# Mutating a nanobody against a DUF2185 domain

A phenylalanine on one of the target's strands lay at the heart of this binding site, offering a flat, nonpolar ring in a surface that also carried several aspartates. The target was a DUF2185 domain-containing protein from Pseudomonadota, and the binder was a nanobody of 123 residues.

Target sequence: MSHSNAFEESAWPFDAAINAASFTTKYVLDGSLPILEVYHDHDGDWQFMCGTTNASADAKVVCLGCMIDCDPTLVQLADLPEGWLAHRESPAQPWARESYEDSDAANEA

Starting nanobody: QVQLQESGGGLVQPGGSLRLSCAASGDKVRLYSIGWYRQAPGHQRELVAVKIGAVMTSYTESVKGRFTISRDNARKMVYLQMNSLKPEDTAVYYCNAGSLRLIGDEFVEYSYWGQGTQVTVSS

A model of the two together, with the target as the first chain:
């Protein structure tokens, strides 16, 4: 999947390239479930999750620009720092943000 | 070119624990997925655990609740914490990782494998 370079640099608000790989679920792509959880992970990757499944078998790779085309409210999260997530109860509700630790960052003291 | 090197295998008693490590080295290729597979003598290699990005994780049923896959992005390390080990877990364990490249208008996956580390669970 690819995007043209139709966006001006000043119009594209993410640091990641418009054609960067991002991750979502098959249910988001088929339109059956909304995006309710967004992760900007510690590697700089973006993940757009429906909040119902985190199974790897449901994973889909999509370009970042295509995700924004699917849900323009995601531009509100362009400044979400690496290692942070945003979540909402429904598409009509505002995003709530919090940092999260790496999967192994919970090392015992 | 990415090289994966496993460590941490060995002999352990039933009920014991091991932590497998996998060091990734080589070119500046982002690894979007990490996984562990195992192969016992006379069996096909089977998936043990896979993690895609920060949140998408799956385990084969026989290890759920006992094994945990994790990664340390800063150190380019992948781990498999194995608790409550059973003789059935005896196998060679392989680290696997995947990268993505955009070629034309398609994402193409590249897969990398380690050499394997032996885990033996025996009294």
């Amino acid at each position: 999947m690819s995007h043209s370079n139709a966006f001006e640099e000043s119009a594209w608000p993410f640091d990641a390239a418009i054609n960067a790989a991002s991750f979502t679920t098959k249910y988001v792509l088929d339109g059956s479930l909304p995006i309710l959880e967004v992760y900007h992970d510690h590697d700089g990757d973006w993940q757009f999750m429906c909040g119902t499944t985190n199974a790897s078998a449901d994973a889909k790779v999509v370009c970042l620009g295509c995700m924004i085309d699917c849900d323009p409210t995601l531009v509100q999260l362009a400044d979400l720092p690496e290692g942070w997530l945003a979540h909402r109860e429904s598409p009509a509700q505002p995003w709530a943000r919090e940092s999260y630790e790496d999967s192994d960052a919970a090392n015992e003291a | 070119q990415v090289q994966l090197q496993e460590s941490g295998g060995g002999l352990v008693q039933p009920g014991g624990s091991l932590r497998l490590s996998c060091a990734a080295s080589g070119d500046k290729v982002r690894l979007y997925s990490i996984g562990w597979y195992r192969q016992a003598p006379g069996h096909q290699r089977e998936l043990v655990a896979v993690k895609i990005g920060a949140v998408m994780t799956s385990y084969t049923e026989s290890v759920k609740g006992r094994f945990t896959i994790s990664r340390d992005n800063a150190r380019k390390m992948v781990y498999l914490q194995m608790n409550s080990l059973k003789p059935e877990d005896t196998a060679v364990y392989y680290c696997n990782a995947g990268s993505l490249r955009l070629i034309g208008d398609e994402f193409v996956e590249y897969s990398y494998w380690g050499q394997g580390t032996q885990v033996t669970v025996s009294s």

Every structure and outcome here reflects a computer model's view of the interface, and none was measured at the bench. Numbering runs sequentially along each chain and follows no antibody scheme.

At the start, binder Y32 in CDR1, I52 and M56 in CDR2, and L100 in CDR3 surrounded that phenylalanine, target F23. Each mutant was compared with the baseline, the best design up to that point. All mutations were in the binder.

## M56→S and S58→Y

In CDR2, M56 rested against target F23, M49, N54 and A59, while S58 hydrogen-bonded to target S56. The double mutant scored far below the baseline and was discarded. It could not be placed reliably on the target. Lost nonpolar contact at 56 or crowding at 58 could have been responsible.

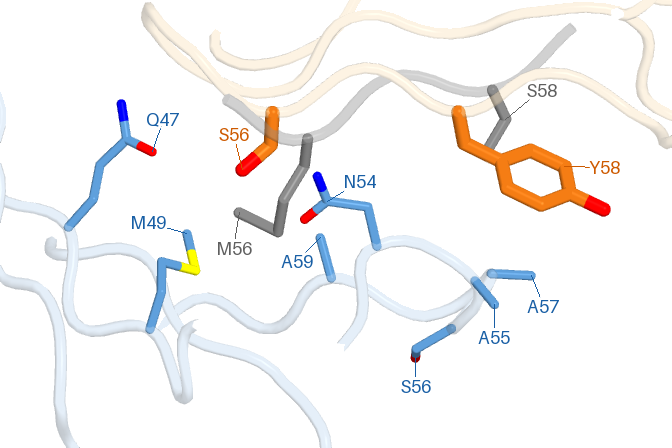
M56→S and S58→Y near target M49, N54, S56 and A59, with old side chains gray, new ones orange and target residues blue. Here and below, any dashes link polar atoms that lie close in one sampled model; some don't hold up in repeat predictions, and the text doesn't count them.

## G104→A and D105→E

In CDR3, G104 had no lasting contact with the target, and D105 only grazed target M1. The prediction was essentially unchanged, so the baseline stayed. Binder A104 remained out of contact, while E105 reached target M1 and hydrogen-bonded to the backbone of S2. Contacts with a chain end, which is often mobile, may be worth little.

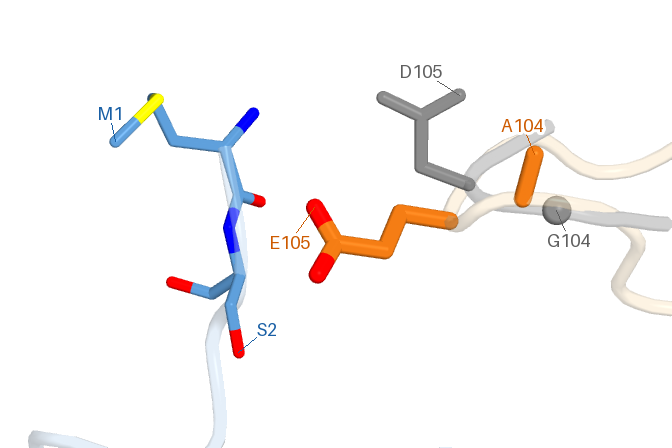
G104→A and D105→E with target M1 and S2.

## V50→N

V50 in CDR2 lightly brushed target S56. Its replacement by asparagine was predicted to strengthen binding, and the mutant became the baseline. N50 hydrogen-bonded to that serine, which binder M56 now also touched, although binder V55 lost contact with target N54. An amide probably suited this polar neighbor better than valine, whose side chain cannot form hydrogen bonds.

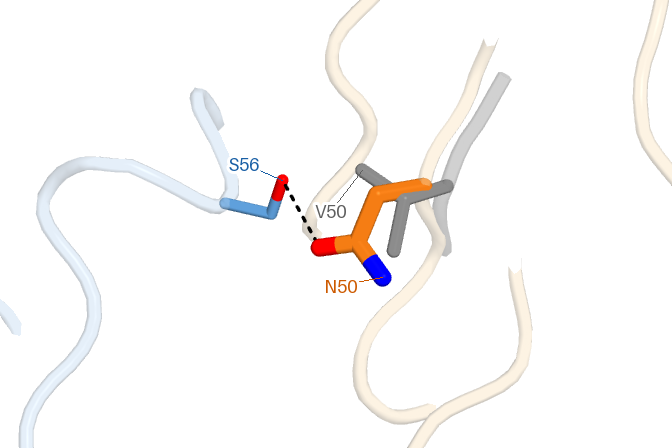
V50→N beside target S56.

## M56→F

Binder M56 now lay among target F23, M49, N54, S56 and A59. Phenylalanine came out ahead in the prediction and was carried forward. Its ring gave up target F23, kept the other partners and reached T24 and T25. Binder V55 gained contact with target Q47 and a backbone hydrogen bond to N54, while binder S58 lost one of its bonds to target S56. The broad, rigid ring probably filled this patch better than a flexible methionine.

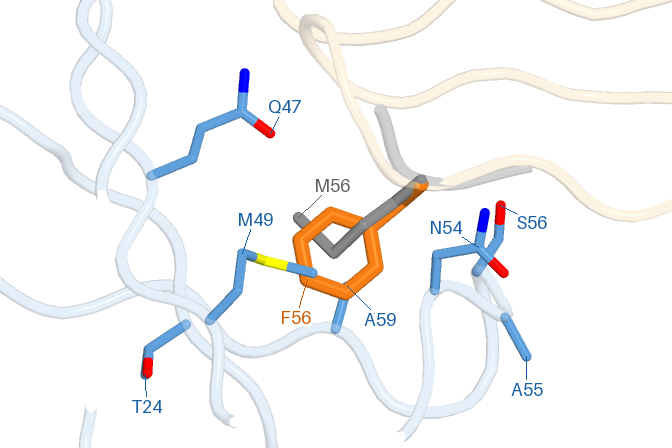
M56→F among target T24, M49, N54, S56 and A59.

## F56→T and F107→H

Binder F56 occupied the patch around target T25, M49 and A59, and F107 in CDR3 covered target A20, A21, V61, V62 and C63. Replacing both was computed to be highly unfavorable, and the pair was dropped. No dependable complex emerged. Both largely nonpolar patches had received a smaller, more polar partner, so the cost could not be assigned to either.

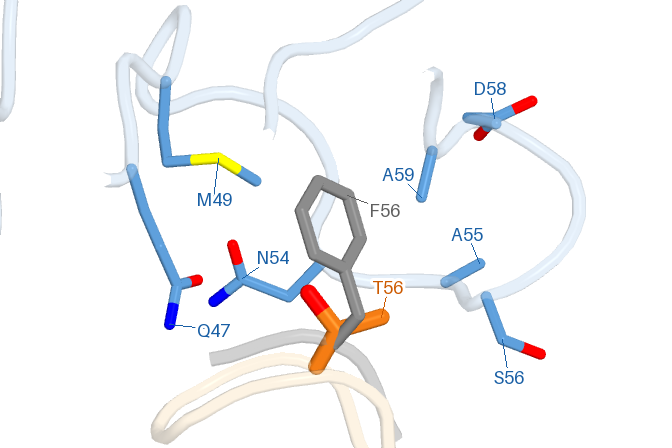
F56→T near target M49, N54, S56 and A59.

## S58→N

S58 in CDR2 still hydrogen-bonded to the backbone of target S56. The asparagine mutant scored below the baseline and was set aside. N58 merely skimmed that serine, and a new backbone bond from binder V55 to target Q47 did not compensate. Serine's short reach seemed to fit a geometry that the longer amide missed.

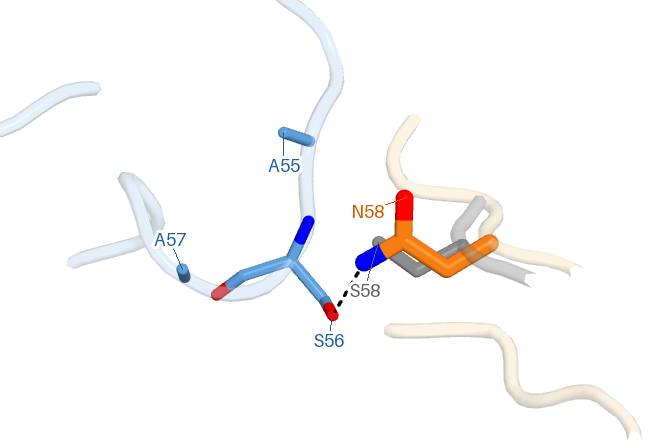
S58→N beside target A55, S56 and A57.

## R30→V

R30 in CDR1 formed a salt bridge with target D45 and a hydrogen bond to the backbone of D43. With valine there, the design fell behind in the prediction and was not kept. V30 made no persistent contact. Binder V55 gained a backbone bond to target Q47, but framework R71 lost one to target D104. This acidic edge apparently favored a long, positively charged side chain.

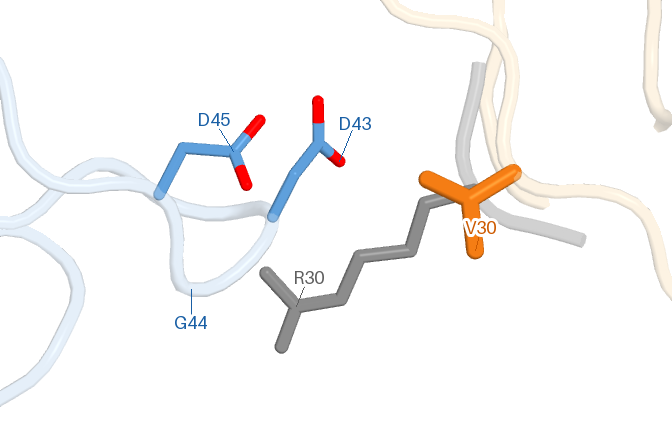
R30→V facing target D43, G44 and D45.

## R30→K and A54→K

Binder R30 again started from its contacts with target D43 and D45, while A54 in CDR2 leaned on target Y100. Together the lysines were computed to be favorable, and both entered the baseline.

K30 kept the salt bridge to target D45 but not the bond to D43. K54 lay against target D41 and formed salt bridges with D102 and D104. Binder V55 and S58 gained backbone bonds to target Q47 and S56, respectively, while R71 lost its bond to target D104. Added positive charge among the aspartates was a plausible explanation, though neither mutation was tested alone.

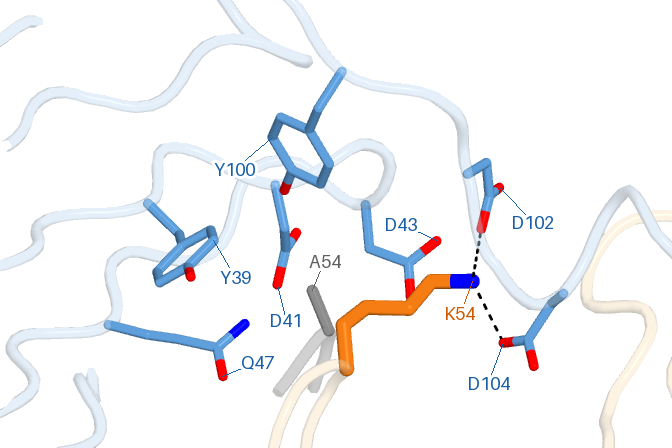
A54→K among target D41, D43, Y100, D102 and D104.

## F107→L

Binder F107 spanned target A21, V61, V62 and C63. Leucine was predicted to weaken binding, so phenylalanine stayed. L107 retained only target A21. Although still hydrophobic, it was probably too small to cover the patch as the ring had.

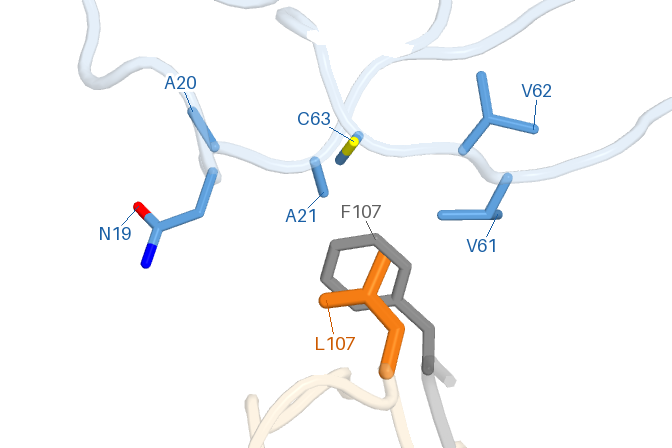
F107→L near target A21, V61, V62 and C63.

## F56→E and D105→R

Binder F56 sat in its patch around target M49 and A59, while D105 faintly touched target S2 and H3. This mutant came out far behind in the prediction and was abandoned. Its position on the target was too uncertain to yield contacts. A carboxylate in a largely nonpolar patch was the likelier cause, but the charge reversal at 105 could have contributed.

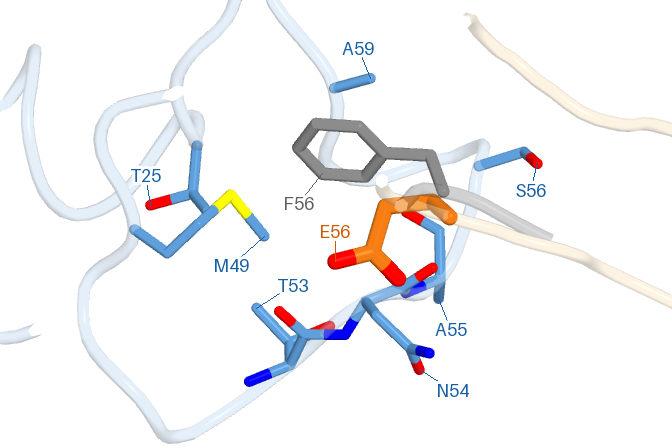
F56→E, overlaid on the baseline's pose, near target T25, M49, N54 and A59.

## G104→R

Binder G104 still had no regular partner on the target. Arginine scored level with the baseline and was not adopted. R104 found no partner either, although binder K30 picked up a hydrogen bond to the backbone of target D43. Positive charge seemed to offer little where no acidic residue was engaged.

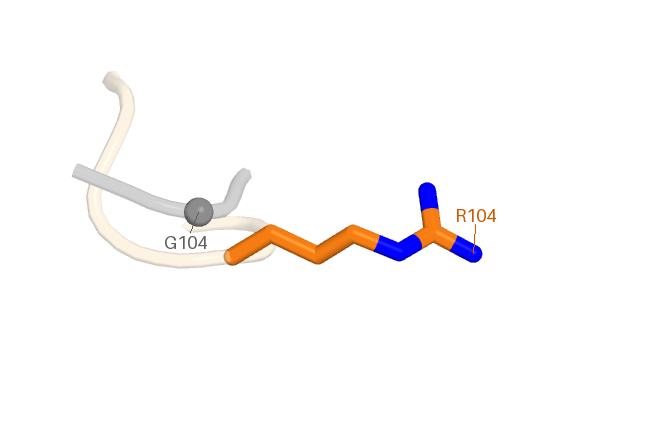
G104→R, with no target residue near enough to be drawn.

## G53→L

G53 in CDR2 made only glancing contact with target F23. The leucine mutant scored above the baseline and replaced it. L53 nestled against target F23, D45 and Q47. Binder K54 added a salt bridge to target D43 and a backbone bond to Q47, and binder F56 reached F23. Binder I52 lost contact with target A59, and S58 lost its recently gained backbone bond. Leucine probably filled a gap beside the target's ring and helped seat the surrounding loop.

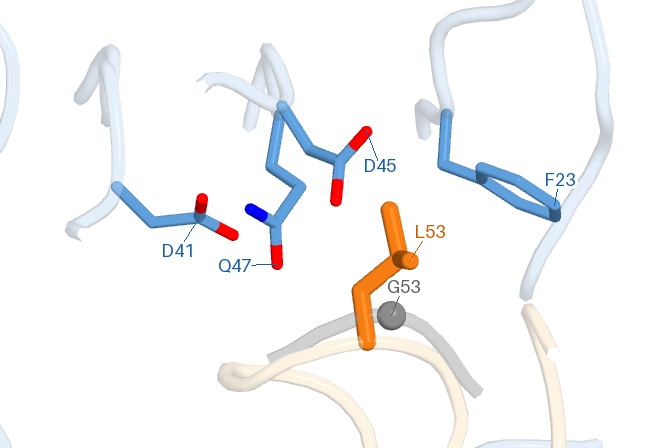
G53→L among target F23, D41, D45 and Q47.

## L53→Y

Binder L53 now fitted between target F23, D45 and Q47. Tyrosine was predicted to weaken binding sharply, and leucine was retained.

Y53 kept those partners and hydrogen-bonded to target D41 and D43, and binder K30, I52 and F56 gained contacts too. However, binder K54 lost its salt bridge to target D43 and its backbone bond to Q47, and V55 lost its backbone bond to target N54. The larger ring may have displaced the loop and competed with the lysine, at a cost that its new contacts could not repay.

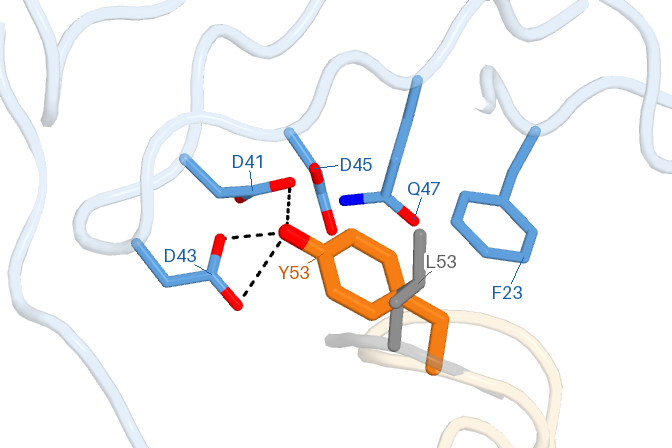
L53→Y among target F23, D41, D43, D45 and Q47.

## L100→V

L100 in CDR3 touched target F23 and V61. Shortening it to valine made no appreciable difference to the prediction, and the baseline stood. V100 only brushed target A21, and binder F56 lost contact with F23. The contacts did not explain why these losses were tolerated.

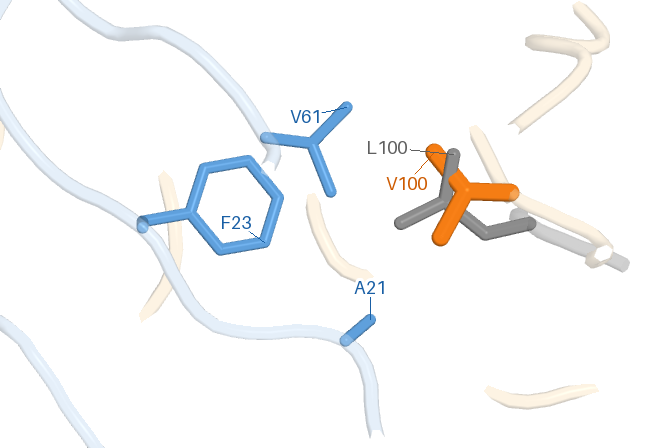
L100→V near target A21, F23 and V61.

## K51→Q and F56→H

K51 in CDR2 lay just within reach of target S56 and D104, while binder F56 filled the patch bounded by target F23, T25, M49 and A59. The combination was computed to be strongly unfavorable and went no further. No trustworthy binding arrangement was found. Histidine, though aromatic, may have been too polar for the patch, but the loss of the lysine's charge confounded that reading.

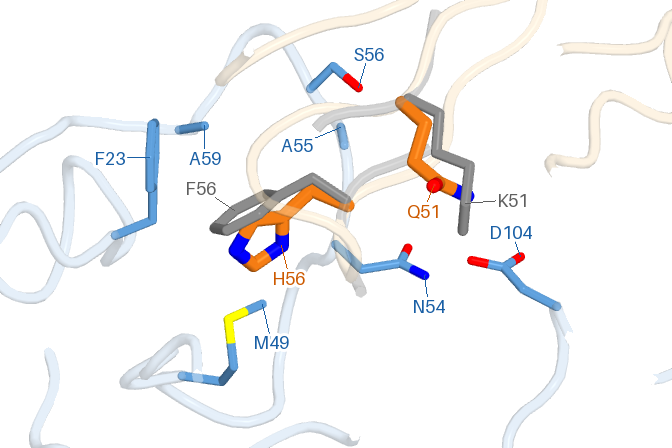
K51→Q and F56→H, overlaid on the baseline's pose, near target F23, M49, S56 and D104.

## K51→N

Here binder K51, with its marginal contacts to target S56 and D104, was changed alone. Asparagine came out behind in the prediction and was rejected. N51 grazed only the serine. Binder F56 lost target F23 but gained a backbone bond to S56, and framework N73 bonded to target D104. The lysine may have supplied longer-range attraction to the acidic surface or supported the loop's shape.

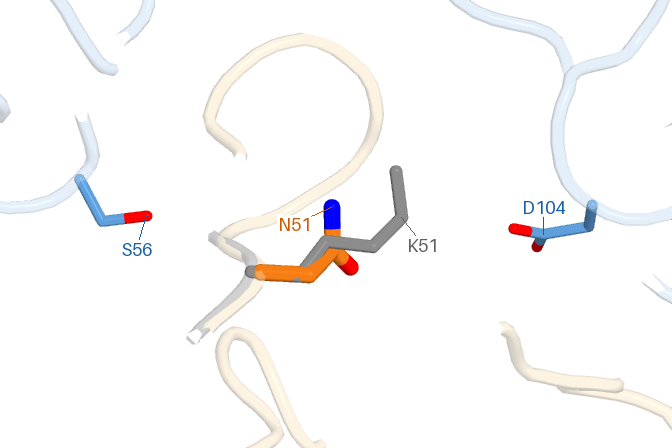
K51→N with target S56 and D104.

## I52→E

I52 in CDR2 pressed against target F23 and S56. Glutamate scored far below the baseline, which remained in place. The model could not settle on a complex, plausibly because burying a charge against the target's phenylalanine was costly.

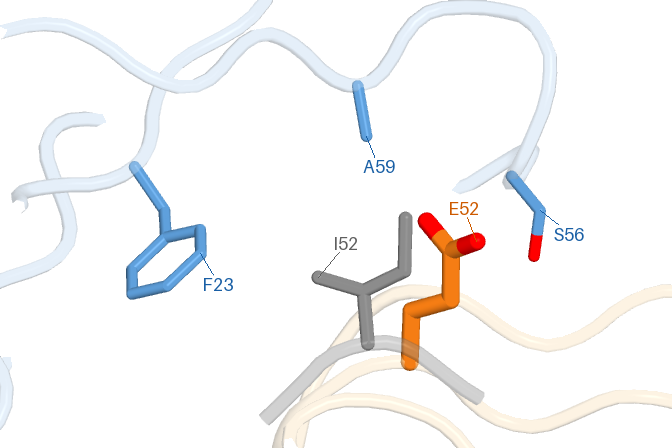
I52→E near target F23, S56 and A59.

## Y32→F and F107→L

Y32 in CDR1 touched target F23, and binder F107 covered target A21, V61, V62 and C63. The two mutations were predicted to weaken binding greatly, and neither was kept. F32 still met target F23, while L107 held only A21 and V61. F107→L alone had cost less, hinting that the tyrosine hydroxyl mattered, although that earlier comparison used a different baseline.

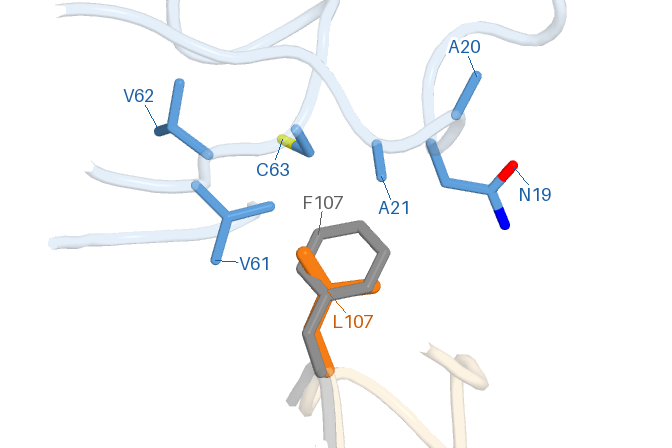
F107→L near target A20, A21, V61, V62 and C63.

## I52→R

Binder I52, lying against target F23 and S56, was next given a positive charge. Arginine came out far behind in the prediction, so isoleucine stayed. R52 kept both partners and added target A59, and binder F56 gained a backbone bond to target S56. These contacts did not account for the drop. Since glutamate had also fared badly, the position probably needed a compact, uncharged side chain.

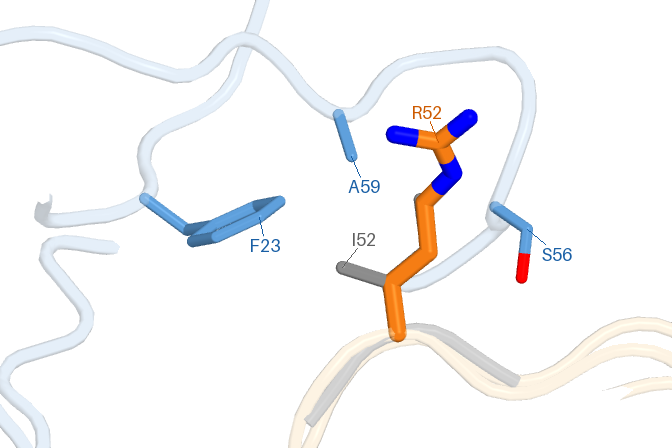
I52→R near target F23, S56 and A59.

## The final design

The best design was the baseline established by G53→L, which also carried R30→K, V50→N, A54→K and M56→F. It scored far above the starting nanobody, and its interface was predicted with confidence.

Final nanobody: QVQLQESGGGLVQPGGSLRLSCAASGDKVKLYSIGWYRQAPGHQRELVANKILKVFTSYTESVKGRFTISRDNARKMVYLQMNSLKPEDTAVYYCNAGSLRLIGDEFVEYSYWGQGTQVTVSS

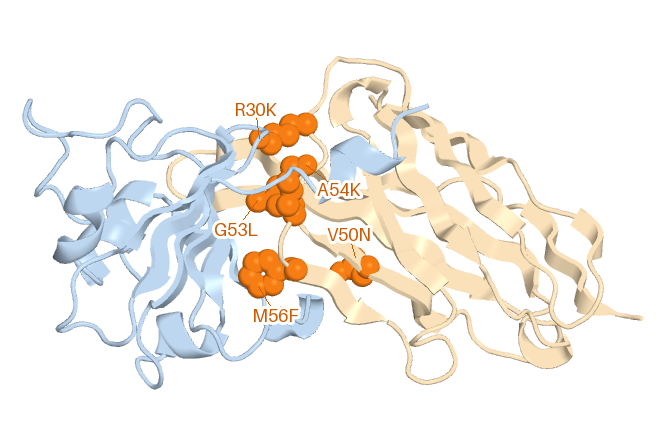
The final complex, with the target pale blue, the binder pale orange and the side chains that differ from the start as orange spheres.

## What this target wants from a binder

The predictions favored a CDR2 that brought well-fitted hydrophobic side chains to target F23 and its surroundings: isoleucine at binder position 52, leucine at 53 and phenylalanine at 56. In CDR3, phenylalanine at 107 was preferred over leucine for the patch from target A21 to V61, V62 and C63.

Around this core, they favored asparagine at binder 50 and serine at 58 as hydrogen-bond partners for target S56. Positive side chains at binder 30 and 54 suited the aspartates, with K30 meeting target D45 and K54 meeting D43, D102 and D104. Binder K51, and possibly Y32, also appeared worth preserving. The substitutions at binder 100 and 104, and glutamate at 105, changed little.

The predictions argued against either charge at binder 52, a residue as bulky as tyrosine at 53, and removal of the charge at 30 or 51. Polar or charged residues at 56 also looked best avoided, although each was tested alongside another mutation. Throughout, side chains that matched the local shape and chemistry were favored over those that merely added contacts.